Designing a minibinder for a PTS sugar transporter subunit IIA

The target is PTS sugar transporter subunit IIA from Bacillota.

Target sequence: MAFIKIENLKIRSEAMDAYTALREIGKLLVDAQSVKSQYIENMISSYQEFGPYFVIAPGVAIAHAKPDESVLRDDIALMICHSPVIFNSHNDPVTLLFGLCATGSHQHMEVLMKVANLLSDTDAQKQIMAVNNVSQLYELLNDLSEETQKG

Starting binder: MEELGEEEIEELRREVRELALRENARVDPIDIRFQAQVAAEEAEEEESGDEEERRRRRRRRRRIFIAIVVAKVLVVFIASYLLDSLQ

Structure prediction before any mutation:
């Protein structure tokens, strides 16, 4: 089973401000039919009210909002930002922007652990940043995910 | 008191969400100190050359990194999960 579906992957070279980046990662989840558009507005509202709570490690954000009726199923997306995004966090700038949605099930913990394990290895982050297209990204993520599970 | 009304439930949900985000923000100083410690340890590792000690430090750093990431995301999700159980 793929770690992240290939249609949930995107690589951007153009610069984006924080709101555009949140809308772009949220759009991947909307296009995957995993959330309604309201979920994007929920993330933006949370950012405006509470700041960059989703920038969780140097260069890495996991955009998320609370589970509610706008979440249709558990899912995860990843956008590589070659022009790093500024969210005004001590972890800025962000080059790896994940999007996460959950219906409140325990399965989101497994995906979160996979992301955390993957990102705990700086060599893995370097490999991710070096891919040239979504197909390479998809295969790399699956390979790296299998290594952490076996090892 | 009997059952919570709709407005009281919505206020409780807001308060739990605000608490979760406040606790998430309290992780930031720990994260900053951790990043500084990692940078100092990496500089020392270049000079030392002791492979076993370098491997042990990397494993410790991985565990702390994972704990910080999980803590930041989990606090928001746990609060939401508990509120859903009120229905």

Nothing here was tested at the bench; all structures and effects on binding are computed predictions.

Round 1. How does the binder with R62V, in its second helix, compare with the starting design? It is predicted to bind more weakly. Valine replaces a long, charged side chain with a short, nonpolar one, but neither design settles into a reliable position on the target, so contacts cannot explain the drop. The starting design remains the running best.

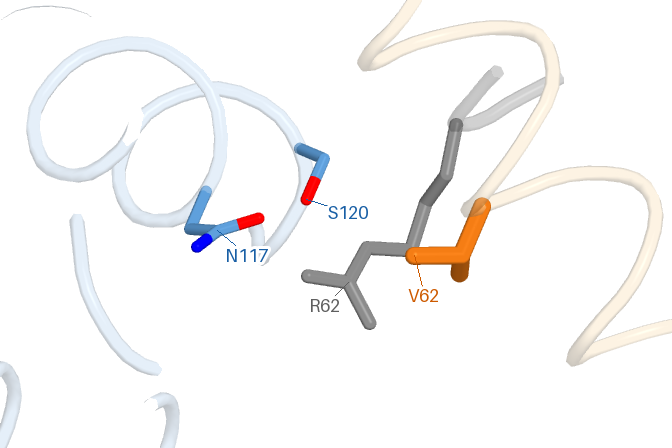
R62V near target N117 and S120, with the old side chain gray, the new one orange and target residues blue. Throughout, dashed lines are the polar contacts of just the one model drawn; only those that persist from model to model count as bonds in the text.

Round 2. Do R62Y and F77V, both in the second helix, make this a weaker binder? Yes, the prediction is weaker. One aromatic ring is added and another removed, and the binder still has no dependable placement. Neither substitution can be singled out, and both are dropped.

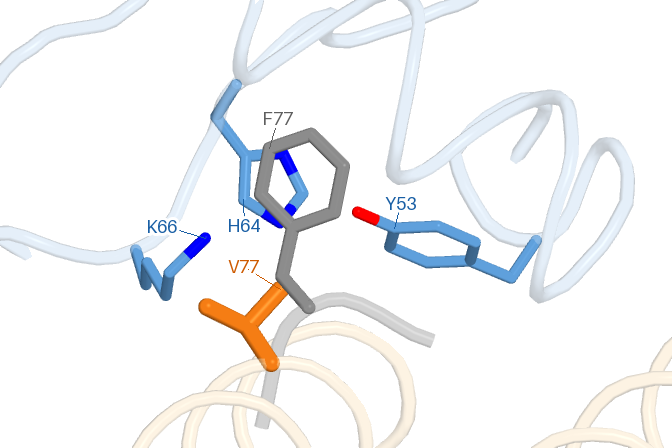
F77V with target Y53, H64 and K66, the old binder laid onto the new pose.

Round 3. Could D31V in the first helix and V69W in the second weaken the interaction? Probably not; it is expected to stay similar. Losing a charge and adding a bulky ring leaves the docking as uncertain as before, so the tie says little about either site. Neither substitution is kept.

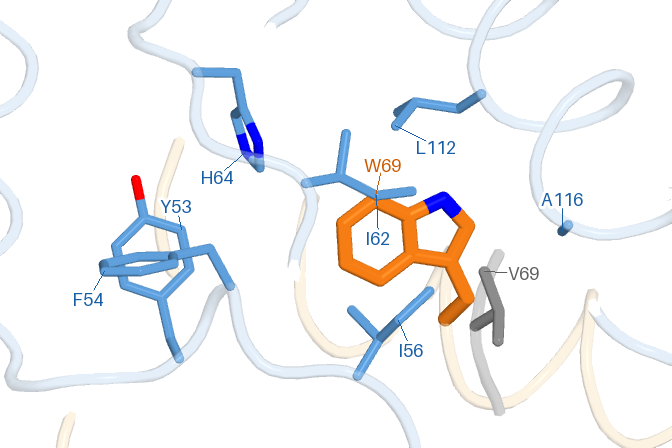
V69W among target Y53, F54, I56, I62, H64, L112 and A116.

Round 4. How does V73A, in the second helix, compare with the running best? It is modelled as binding more weakly. Alanine offers less hydrophobic surface than valine, which may matter, but there is no trustworthy pose in which to check. V73 stays.

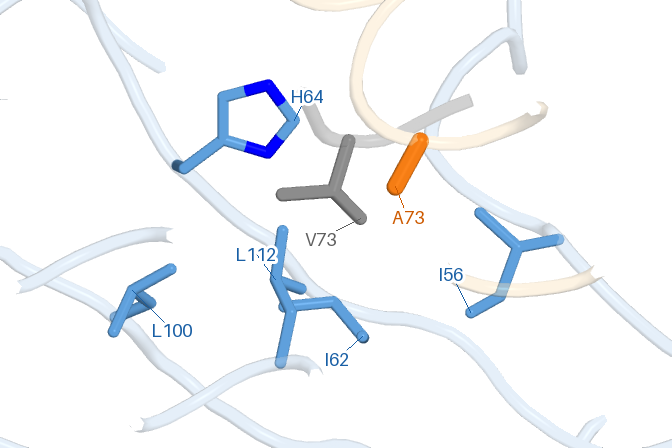
V73A with target I56, I62, H64, L100 and L112.

Round 5. Is the binder any weaker with Q35L in the first helix and I68W in the second? Yes, it is predicted to be weaker. A polar amide becomes a hydrocarbon and an isoleucine becomes a large ring, yet no convincing binding arrangement appears. The cause is unresolved, and the pair is discarded.

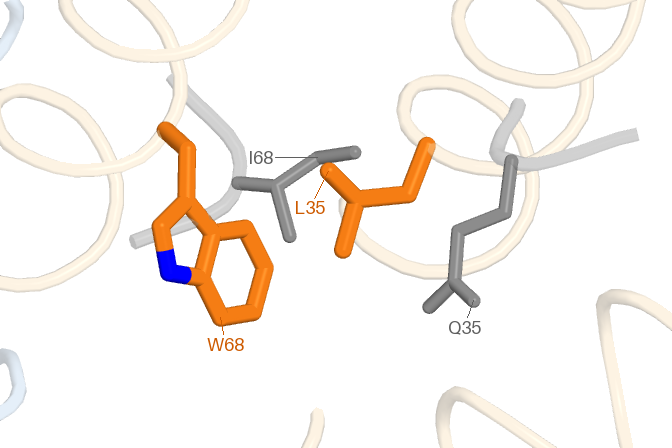
Q35L and I68W, the old binder laid onto the new pose, with no target residue close enough to draw.

Round 6. Could Q35N in the first helix and R58K in the second weaken the interaction? Unlikely; they are predicted to strengthen it greatly. The binder now takes up a well-defined position. Its N35 rests against target P58 and hydrogen bonds to target N91, while its K58 only grazes target D121. The shorter amide plausibly suits these loop residues, although the credit belongs to the pair. Both enter the running best.

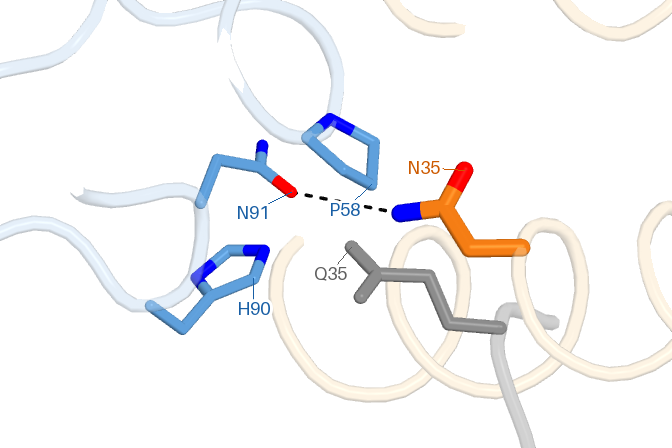
Q35N with target P58, H90 and N91.

Round 7. How does the binder fare with K72G and F77L in its second helix? Predicted binding is far weaker. Binder K72 lightly touches target Y53, V55, I56 and N91, and binder F77 nestles against target H64, A65, K66, P67, H108 and M109. With the substitutions, the defined pose is lost. Leucine may fill the ring's site poorly, and glycine tends to destabilize helices; either could be responsible. Both are dropped.

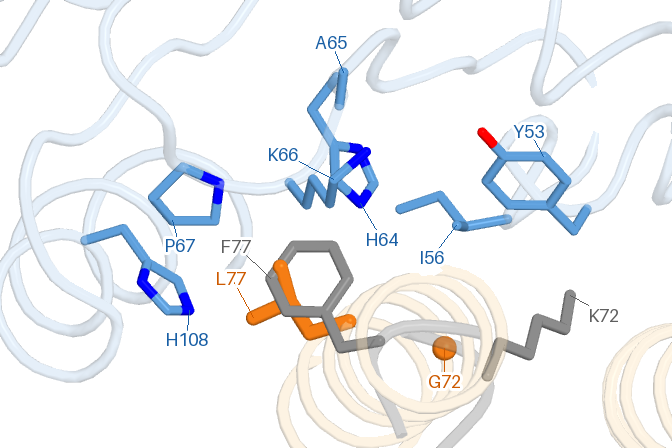
F77L and K72G with target Y53, I56, H64, A65, K66, P67 and H108.

Round 8. Does L21H, in the first helix, make this a weaker binder? Yes, much weaker in the prediction. Binder L21 packs against target F50, whereas histidine only brushes E49 and F50. A new contact between binder V69 and target A116 does not compensate. The target's phenyl ring seems to suit a flexible aliphatic partner better than a polar ring, and L21 stays.

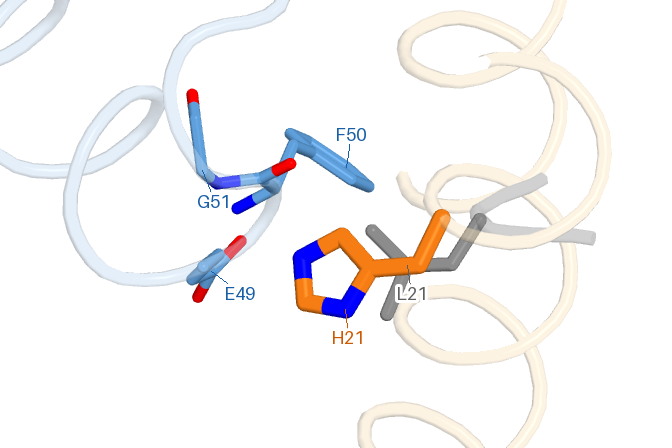
L21H with target E49, F50 and G51.

Round 9. Could K72R, in the second helix, weaken the interaction? Yes, it is expected to weaken it sharply. The positive charge is preserved, yet the binder loses its settled position. Lysine's slight contacts with target Y53, V55, I56 and N91 do not explain so large an effect, though arginine's broader tip may fit badly there. K72 stays.

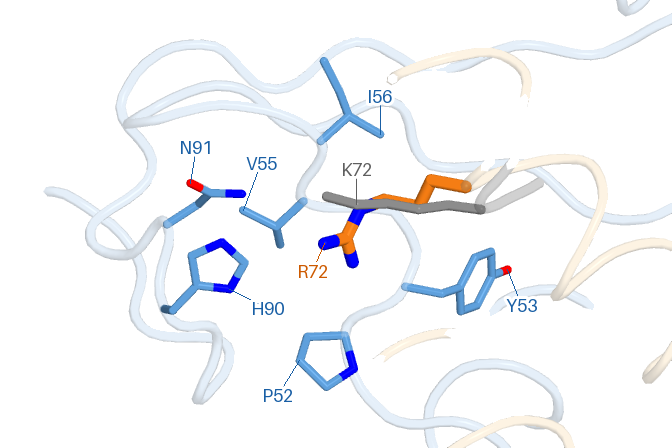
K72R with target P52, Y53, V55, I56, H90 and N91.

Round 10. How does the variant with D31E in the first helix and R54K in the second compare with the running best? It is predicted to bind more tightly. Binder E31 keeps aspartate's hydrogen bonds to target H90 and N91, though not its packing on H90. Neither residue at binder position 54 makes lasting contact. Elsewhere, binder I66 now packs against target A116, and binder K72 against target Y53. The longer acid may let the binder seat better, but it is not tested alone. Both are carried forward.

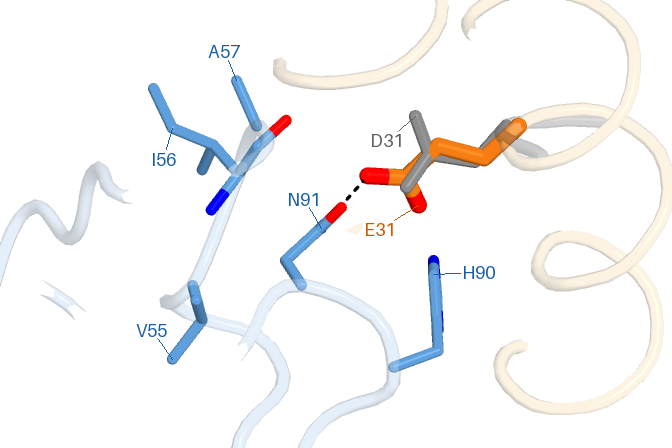
D31E with target V55, I56, A57, H90 and N91.

Round 11. Is the binder weaker with L74V in its second helix? No, the prediction is about equivalent. Binder L74 lies against target M109, which the shorter valine scarcely reaches. Meanwhile, binder R62 gains a hydrogen bond to the backbone of target G151. The two effects may cancel, or the M109 contact may matter little. The running best keeps L74.

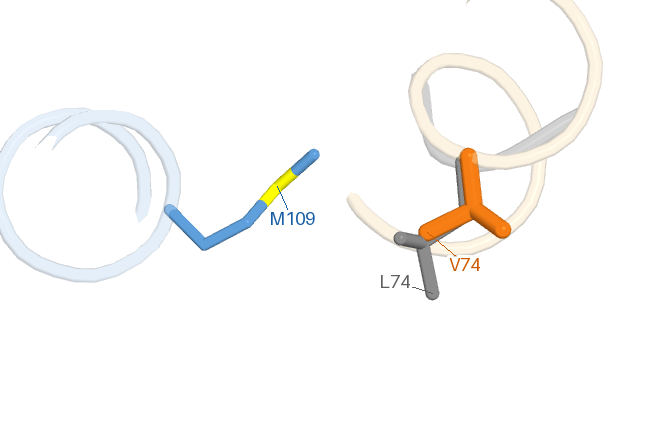
L74V beside target M109.

Round 12. Could V76I and D84E, both in the second helix, weaken the interaction? Yes, they are predicted to weaken it. Each lengthened side chain keeps its partners: binder I76 packs on target F50 and Y53, and binder E84 retains the salt bridge to target K66. However, binder K72 loses its packing on target Y53 as binder L83 gains contact with target E49. The added bulk may shift the helix unfavorably. Neither is kept.

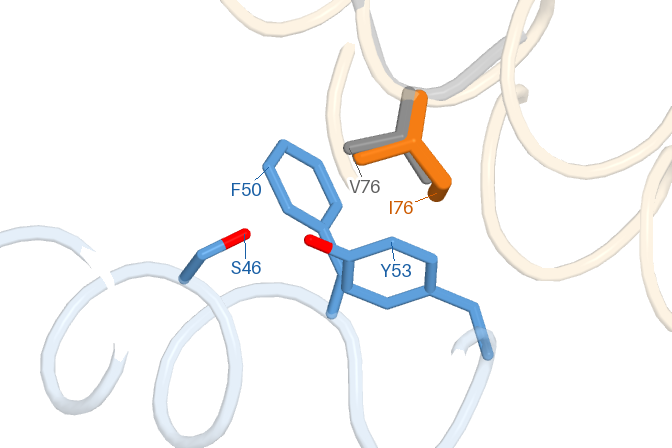
V76I with target S46, F50 and Y53.

Round 13. How does the binder do with L21F in the first helix and V76I in the second? It is modelled as binding more weakly. Binder F21 makes no sustained contact, giving up leucine's hold on target F50. Binder I76 still meets target F50 and Y53, and binder K72 and L83 change contacts as in round 12. That repeat points to V76I as the source of the shift, though either substitution could cost affinity. Both are dropped.

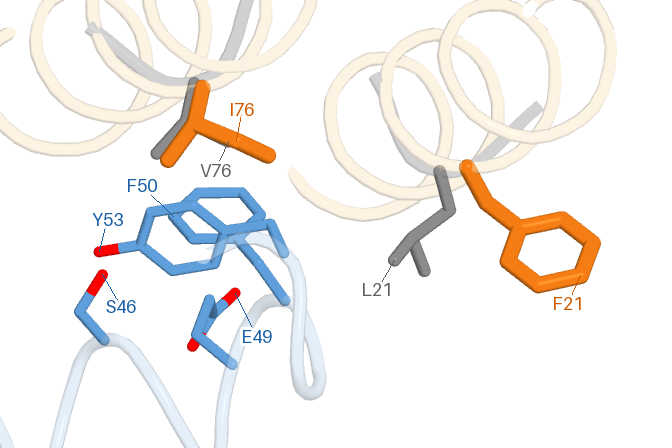
V76I and L21F with target S46, E49, F50 and Y53.

Round 14. Do E31P and N35S, both in the first helix, make this a weaker binder? Yes, predicted binding is far weaker. Binder E31 hydrogen bonds to target H90 and N91, and binder N35 engages target P58 and N91; the variant has no reliable placement. Proline cannot make those side-chain bonds and can disrupt a helix, while serine may be too short. Their effects cannot be separated, and neither is kept.

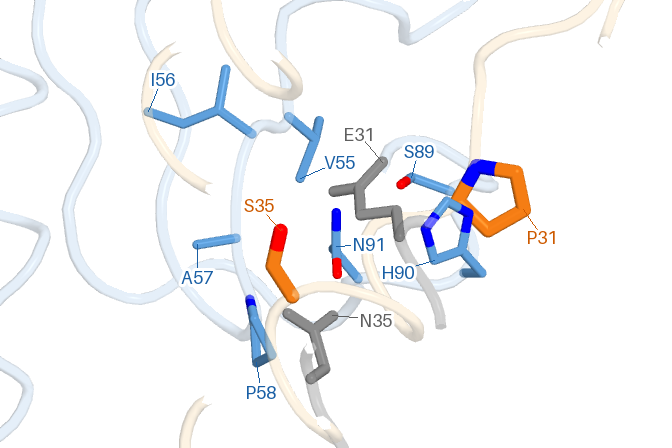
E31P and N35S with target V55, I56, A57, P58, S89, H90 and N91, the variant laid onto the earlier design's pose.

Round 15. Could E31R, in the first helix, weaken the interaction? Yes, it is expected to weaken it greatly. The defined pose disappears, along with glutamate's hydrogen bonds to target H90 and N91. Aspartate and glutamate both make those bonds, which suggests that this loop favors an acceptor over a long, positive donor. E31 stays.

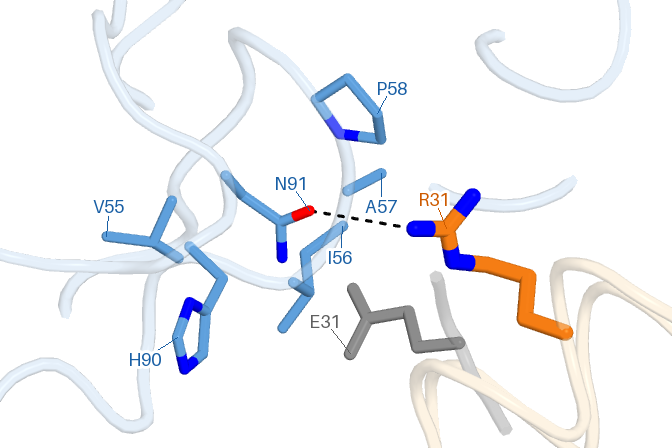
E31R with target V55, I56, A57, P58, H90 and N91.

Round 16. How does N24L, in the first helix, compare with the running best? It is predicted to bind more tightly. Binder N24 hardly reaches target Y53, whereas leucine packs against it, probably giving the ring a better nonpolar partner. Binder K72 trades its packing on Y53 for a hydrogen bond to that residue's backbone, and binder I66 loses its packing on target A116. N24L is kept.

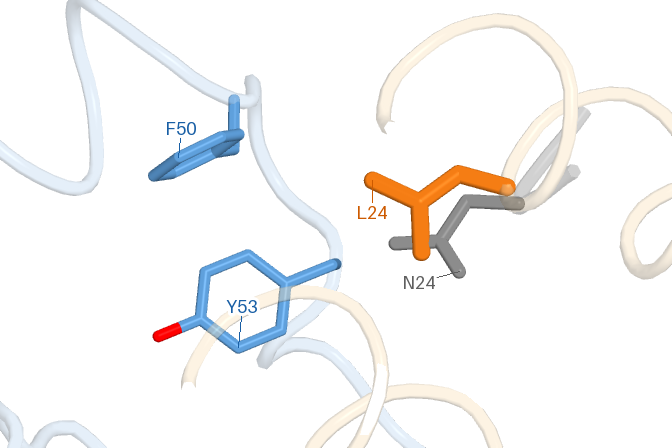
N24L with target F50 and Y53.

The best design overall comes from round 16. It carries N24L, D31E, Q35N, R54K and R58K, and is predicted to bind far better than the start, with a confidently modelled interface.

Final binder: MEELGEEEIEELRREVRELALRELARVDPIEIRFNAQVAAEEAEEEESGDEEEKRRRKRRRRRIFIAIVVAKVLVVFIASYLLDSLQ

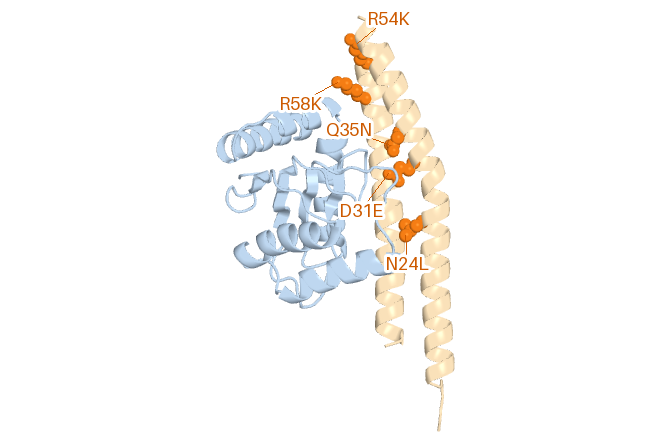
The final complex, with the target pale blue, the binder pale orange and side chains that differ from the start as orange spheres.

What does this target want from a binder? The predictions favor aliphatic side chains around target F50 and Y53, supplied by binder L21, L24 and V76, with A20 and A79 alongside. Binder K72 bonds to the backbone of Y53. At target P58, H90 and N91, they favor polar partners: an acid at binder position 31 and asparagine at 35.

The binder's second helix provides a nonpolar face. Its F65, I66, V69, V70, V73 and L74 cover a target patch that includes I56, M109, L112, M113 and A116, and its F77 sits against target H64 through P67, H108 and M109. Salt bridges join binder R17 to target E49 and binder D84 to target K66, while binder R62 hydrogen bonds to target N117. Many of these positions are never varied alone, so their importance is inferred from the modelled structure.

The predictions argue against histidine at binder position 21, arginine at 31 or 72, alanine at 73 and valine at 62, the last two judged without a reliable pose. L21F, V76I, D84E, E31P, N35S, K72G and F77L also warrant caution, though each loses only as part of a pair. Even a substitution that preserves charge can change predicted binding greatly.